# Fitting a minibinder to the catabolite repression HPr protein

The site on this target, catabolite repression HPr from Bacillota, poses a problem of mixed chemistry. Leucine and valine side chains project from its helices, right beside serine hydroxyls and a strand with accessible backbone groups. A binder has to cover the greasy surface while leaving the polar groups with partners, either its own atoms or water. All structures and binding outcomes described here come from computation, and none has been measured.

Target sequence: MVSKKVTVKNPTGLHLRPAGILCNEAMKYQSQITFVYDGGMANAKSVLSVLGACVKCGNEIELTCEGVDEQEALDHLVAAIDSGLGE

Starting binder sequence: GLTKKDFDILKSMQSKQELDYDKIEEDVIKGVKKELKKKFKDAEYLIDPPVKLSDGSYFTNVAALFKGKNKVILANVKFKDENSFKDEAIKKIQ

In silico complex, binder last:
């Protein structure tokens, strides 16, 4: 199990389009991928879950990956978020 | 907040995802939807497969679209068993 805090920098936060991009990247990995924000939890592999976390631009989330590819998943998703999720 | 248009987009995205529901999870989800419909008869629901946490509890997400309104409620629901799932979902969908 590995975790890292990352700040969402894209203008719309984790709204539908960025949420879909994050989900598609998360689906590439076998690990369970979750994050917490403001006391809530999200499954990074579900658009419903990511959207429901209501993460906005400038908000910090804590990503957690657990599985056989957990470190690769974490590094990739942190990089994807840092790149702005298509924005 | 989310609108009916956002809910339609979300439904489309979720139907394209290959989220795996086992038979037991499907039956529990159907039961929770039935209880929610008793309280909010004019709503349509989306519910994720539960995710198991390291402490043995679960979480899921529920979206409720209130038909004839431009209103969507999203809830993150943490629970230990089917009965607590029903109770928590009913509390959070308001």
């Amino acid at each position: 199990m590995v975790s890292k805090k990352v700040t969402v920098k894209n203008p719309t936060g984790l709204h539908l389009r960025p949420a879909g991009i994050l989900c598609n990247e998360a689906m590439k990995y076998q690990s369970q991928i979750t994050f917490v924000y403001d006391g809530g939890m999200a499954n990074a592999k579900s658009v419903l879950s990511v959207l429901g976390a209501c993460v906005k631009c400038g908000n910090e989330i804590e990503l957690t990956c657990e599985g056989v590819d957990e470190q690769e998943a974490l590094d990739h998703l942190v990089a994807a978020i840092d790149s702005g999720l298509g924005e | 907040g989310l609108t009916k248009k956002d809910f339609d987009i979300l439904k489309s995205m979720q139907s394209k995802q290959e989220l795996d529901y086992d038979k037991i999870e499907e039956d529990v989800i159907k039961g929770v939807k039935k209880e929610l419909k008793k309280k909010f008869k004019d709503a349509e629901y989306l519910i994720d497969p539960p995710v198991k946490l390291s402490d043995g509890s679960y979480f899921t997400n529920v979206a409720a679209l209130f038909k004839g309104k431009n209103k969507v409620i999203l809830a993150n629901v943490k629970f230990k068993d089917e009965n607590s799932f029903k109770d928590e979902a009913i509390k959070k969908i308001q």

In the starting model of the 94-residue binder, D6, I9, L10 and M13 of the first helix cover a hydrophobic patch formed by target L16, V47, L48 and L51. The binder's sheet lies alongside. From it, F59 rests on target M41 and A42, N61 hydrogen-bonds to target S49, and N76 bonds to the backbone of target M41.

Each mutant is made from the running best, initially the starting design, and is compared with it. Residues belong to the binder unless marked as the target's.

1. N61H greatly reduces predicted binding. The asparagine, in the third strand, lies against target L48 and S49 and hydrogen-bonds to that serine. With histidine, the binder has no reliable placement on the target. Histidine can also form hydrogen bonds, but its ring is larger and holds its polar atoms differently, so this spot probably depends on the size and geometry of the amide.

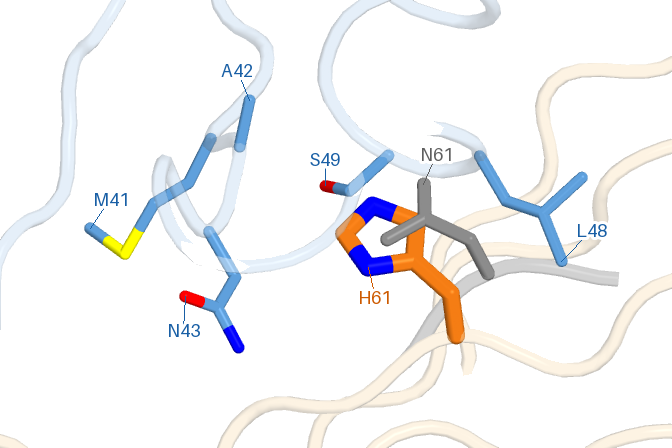
N61H beside target N43, L48 and S49, with the old side chain in gray, the new one in orange and target residues in blue. Throughout, dashed lines are the polar contacts of just the one model drawn; some don't hold up in repeat predictions, and the text doesn't count them.

2. I47M with F59P is predicted to be very harmful. I47, in the first strand, only grazes target L48, while F59, in the third, covers target M41 and A42. The mutant yields no trustworthy model of the complex. Proline is the likelier culprit, since it removes an aromatic surface and lacks the backbone NH used in strand pairing, but neither change is tested alone.

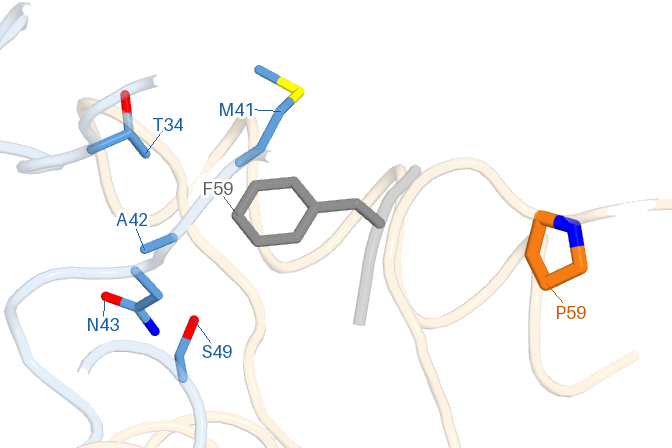
F59P laid onto the earlier design's pose, near target M41, A42 and N43.

3. With D48H, predicted binding is sharply reduced. The loop aspartate hydrogen-bonds to target S46 and sits against target L48, and the histidine mutant cannot be placed with confidence. A short carboxylate is a natural acceptor for a serine hydroxyl, and a bulkier ring may not fit in the same space.

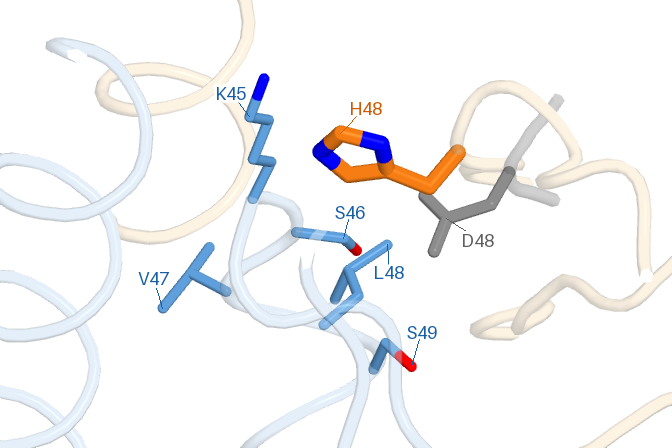
D48H with the target stretch from K45 to S49.

4. P50F improves predicted binding. Neither the proline nor the phenylalanine keeps a steady contact with the target, so the contacts do not explain the gain. Replacing proline frees the backbone, which might let this loop settle differently. The mutant becomes the running best.

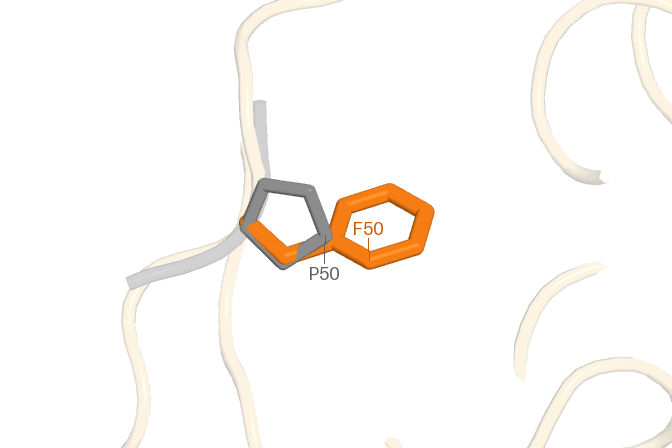
P50F, with no target residue close enough to be drawn.

5. L10K is predicted to be severely harmful. From the first helix, L10 nestles against target V47, L48 and L51, and with lysine there is no dependable bound arrangement. The likely reason is the cost of stripping water from a charged amine and setting it among hydrocarbon side chains that cannot compensate.

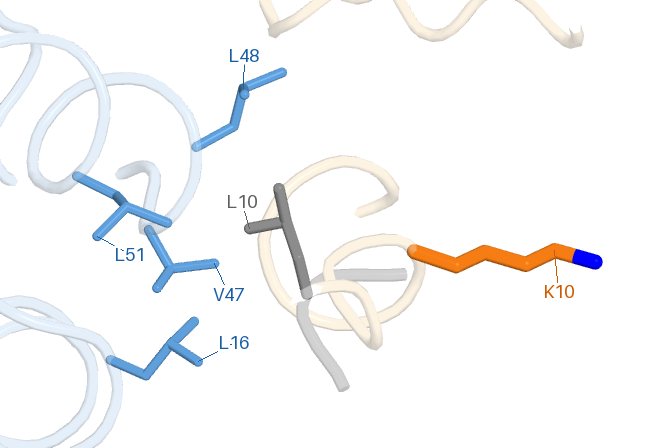
L10K laid onto the earlier design's pose, with target L16, V47, L48 and L51.

6. Together, Q17F and F59R greatly reduce predicted binding. In the running best, Q17 of the first helix hydrogen-bonds to the backbone of target K45 and V47 and touches target S46 and V47. Phenylalanine cannot make those bonds and lies against target C23, N24 and V47. Arginine at 59 keeps none of the old ring's packing on target M41, A42 and N43, and V51 also loses target N43. New contacts appear, including M13 with target G20, but they apparently fail to repay these losses. Either change could be responsible.

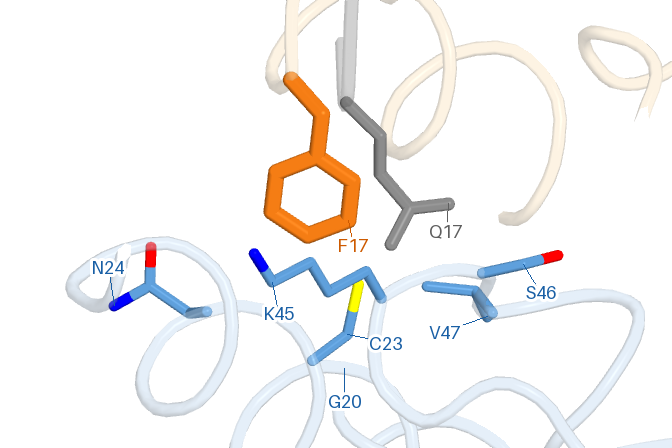
Q17F among target C23, N24, K45, S46 and V47.

7. Q17W on its own is predicted to be very harmful. Tryptophan reaches target M27, K45 and S46 but gives up the glutamine's bonds to the target backbone. Elsewhere, the K52 backbone gains a hydrogen bond to target Q32, while M13 loses target L16 and L19 loses target S46. A large ring here seems to cost polar pairing and to disturb its neighbours.

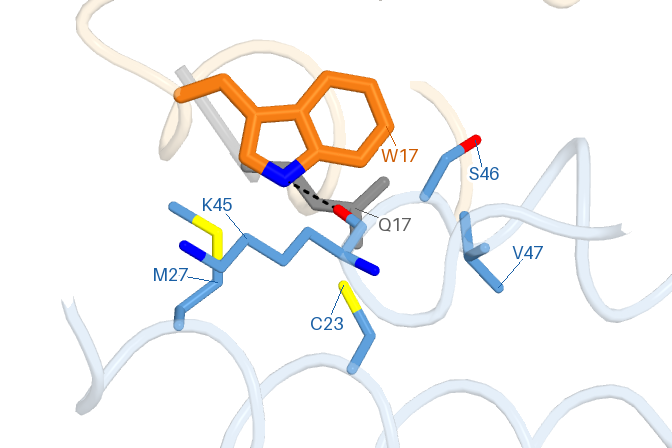
Q17W near target M27, K45, S46 and V47.

8. Predicted binding is much reduced by D6F combined with Q14V. Both sit in the first helix, where D6 leans on target L16 and Q14 just brushes target V47 and L48. The mutant's placement is too uncertain to show new contacts. Phenylalanine may be too bulky, and β-branched valine is a poor helix former, but their effects cannot be separated.

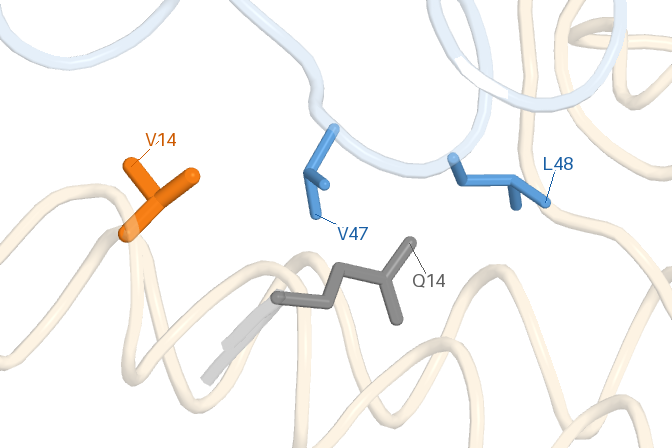
Q14V laid onto the earlier design's pose, beside target V47 and L48.

9. A63Y strongly reduces predicted binding. This third-strand alanine makes only glancing contact with target L48, and the tyrosine mutant has no convincing bound pose. A light contact need not mean there is a cavity to fill: the methyl group may simply leave the room that the target's leucine needs.

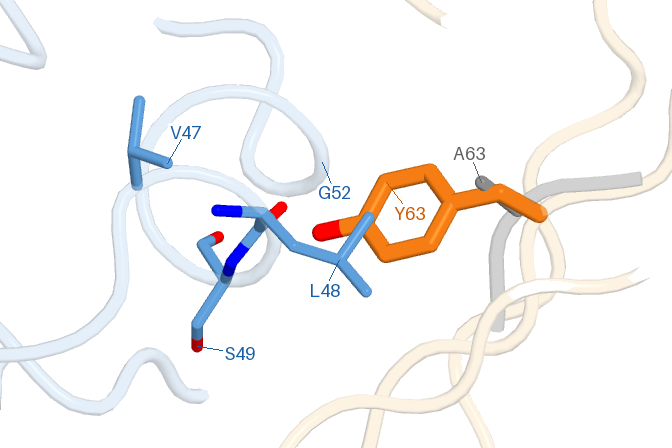
A63Y laid onto the earlier design's pose, with target V47, L48, S49 and G52.

10. M13D is predicted to be harmful. Methionine spans target L16 and V47 from the first helix. Aspartate still touches target V47 and adds a hydrogen bond to its backbone, but it no longer reaches target L16, and Q17 loses its own hold on target V47. The new bond thus appears to replace an existing one, at the price of hydrophobic cover and a charge beside the patch.

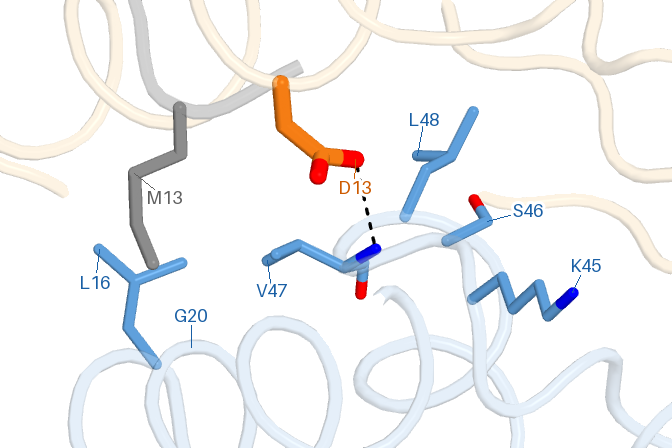
M13D with target L16, G20, V47 and L48.

11. Predicted binding is improved by D48G paired with A89V. Glycine gives up the aspartate's hydrogen bonds to target S46 and the backbone of target S49, and only skims the surface. Around it the contacts shift: L46 meets target L48, L19 meets target M27, M13 trades target L16 for target G20, and Q17 loses its bond to target V47. Position 89, in the third helix, has no lasting target contact as either residue. Removing the carboxylate may let the binder seat differently, or valine may support the fold, so the credit is unresolved. Both changes join P50F in the running best.

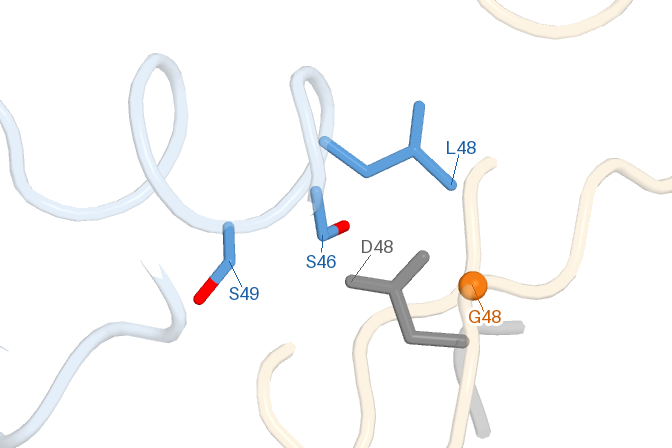
D48G next to target S46, L48 and S49.

12. G48Y is predicted to be highly harmful. Tyrosine makes fuller contact than glycine, lying on target S46, V47 and L48, and N61 gains a hydrogen bond to target S46. However, L2 comes off target L51, L46 off target L48 and P49 off target S46. Taken with D48H, this suggests that the loop accommodates glycine or aspartate, whereas a ring disrupts the surrounding fit.

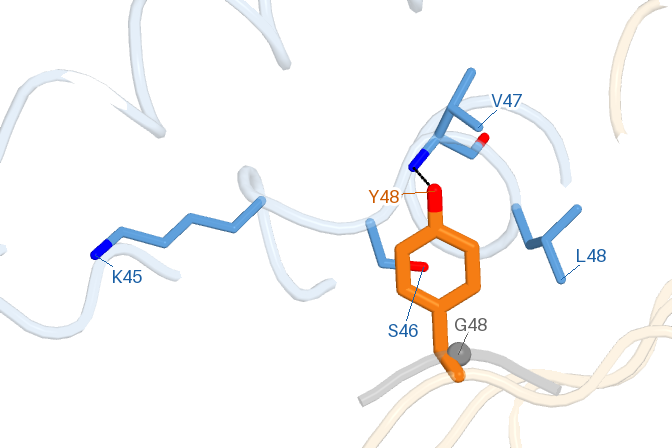
G48Y alongside target K45, S46, V47 and L48.

13. Q14E reduces predicted binding. The glutamine sits at the fringe of target V47 and L48, and glutamate holds no consistent contact. Because the two have almost the same shape, charge is the probable cause: a carboxylate is harder to draw out of water at the edge of a hydrophobic patch.

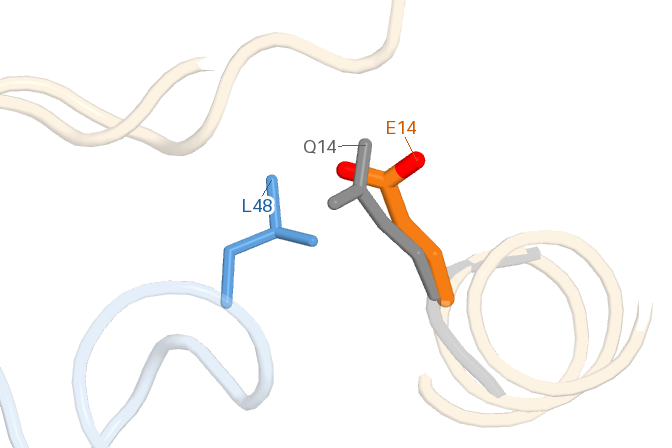
Q14E near target L48.

14. V51T leaves predicted binding essentially unchanged. In the second strand, valine rests against target N43, and the similarly shaped threonine hydrogen-bonds to it. The new bond plausibly just offsets the cost of taking the hydroxyl from water. The running best keeps valine.

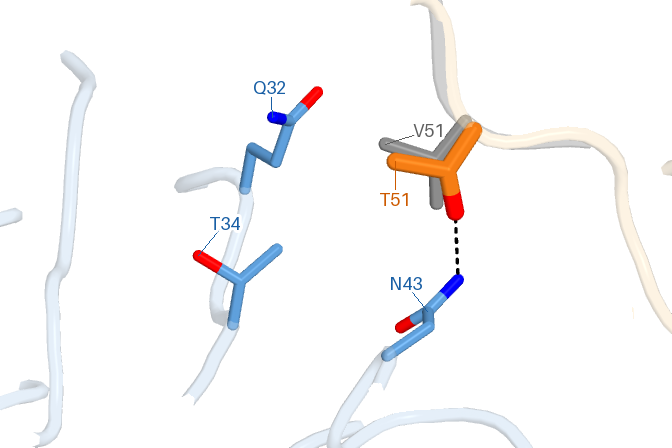
V51T with target Q32, T34 and N43.

15. E82L is predicted to be helpful. Neither residue at this third-helix position engages the target steadily, although M13 regains target L16. Leucine favors helices and removes a charge, so it may act through the binder's own structure, but the contacts give no direct explanation. The change is carried into the running best.

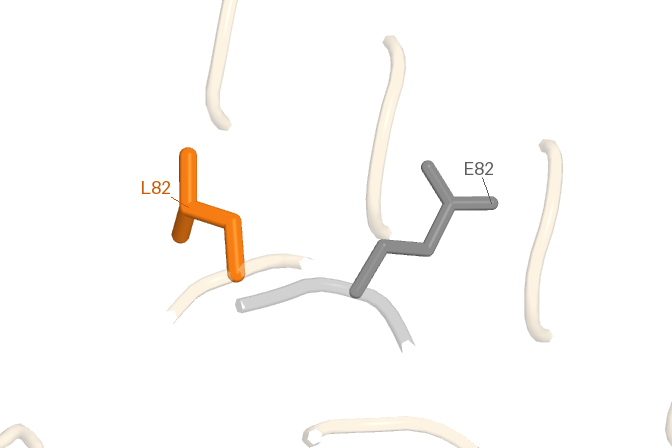
E82L, with the old binder laid onto the new pose and no target residue near enough to be drawn.

16. With M13L and N61L together, predicted binding is greatly reduced. M13 covers target L16 and V47, while N61 touches target L48 and hydrogen-bonds to target S49. No reliable complex emerges for the mutant. Leucine at 61 cannot partner the serine, which fits the sensitivity seen with N61H, but a shorter, branched side chain at 13 may also contribute. Neither change is kept.

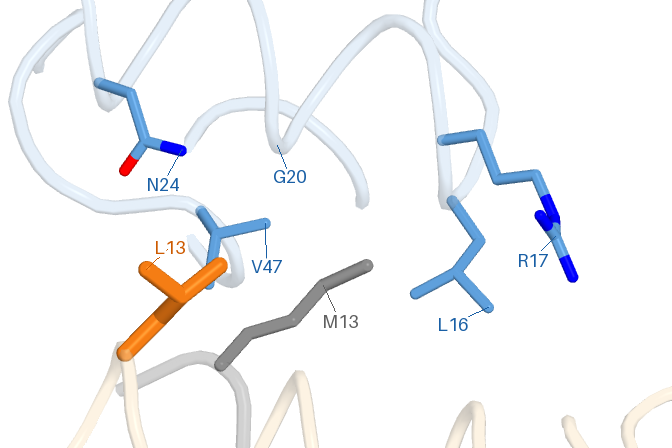
M13L among target L16, R17, G20, N24 and V47.

The best design overall is mutant 15, which carries D48G, P50F, E82L and A89V. Its predicted binding is greatly improved over the start, and its interface is modelled with confidence.

Final binder sequence: GLTKKDFDILKSMQSKQELDYDKIEEDVIKGVKKELKKKFKDAEYLIGPFVKLSDGSYFTNVAALFKGKNKVILANVKFKDLNSFKDEVIKKIQ

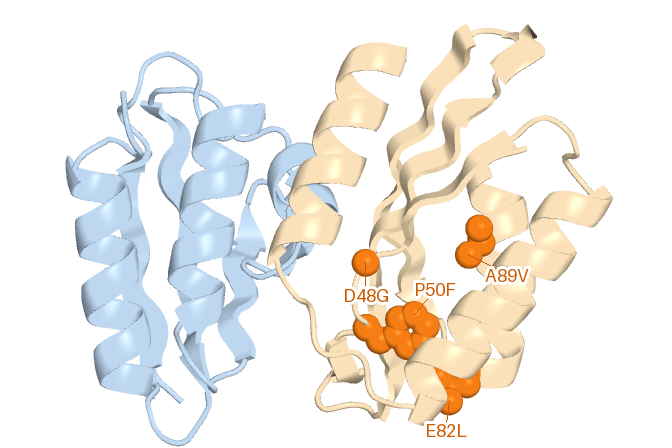
The whole final complex, with the target in pale blue, the binder in pale orange and the side chains that differ from the start as orange spheres.

The predictions favor a binder that covers target L16, V47, L48 and L51 with nonpolar side chains. L10 sits at the centre of that patch and M13 reaches across it, supported by L2, I9, L46 and L74. Beside the patch, they favor keeping the aromatic F59 over target M41 to N43 and the compact amide of N61 at target S49, while N76 bonds to the backbone of target M41. Glutamine is preferred to a large ring at 17, and position 51 accepts valine or threonine.

The changes to avoid are those that put charge on or beside the patch, as at 10, 13 and 14, and those that put rings in place of small residues, as at 48, 61 and 63. Proline in the contacting strand is also suspect. The predicted gains come with the main packing residues left intact, a glycine at 48, and hydrophobic residues at 50, 82 and 89, where any benefit is probably indirect.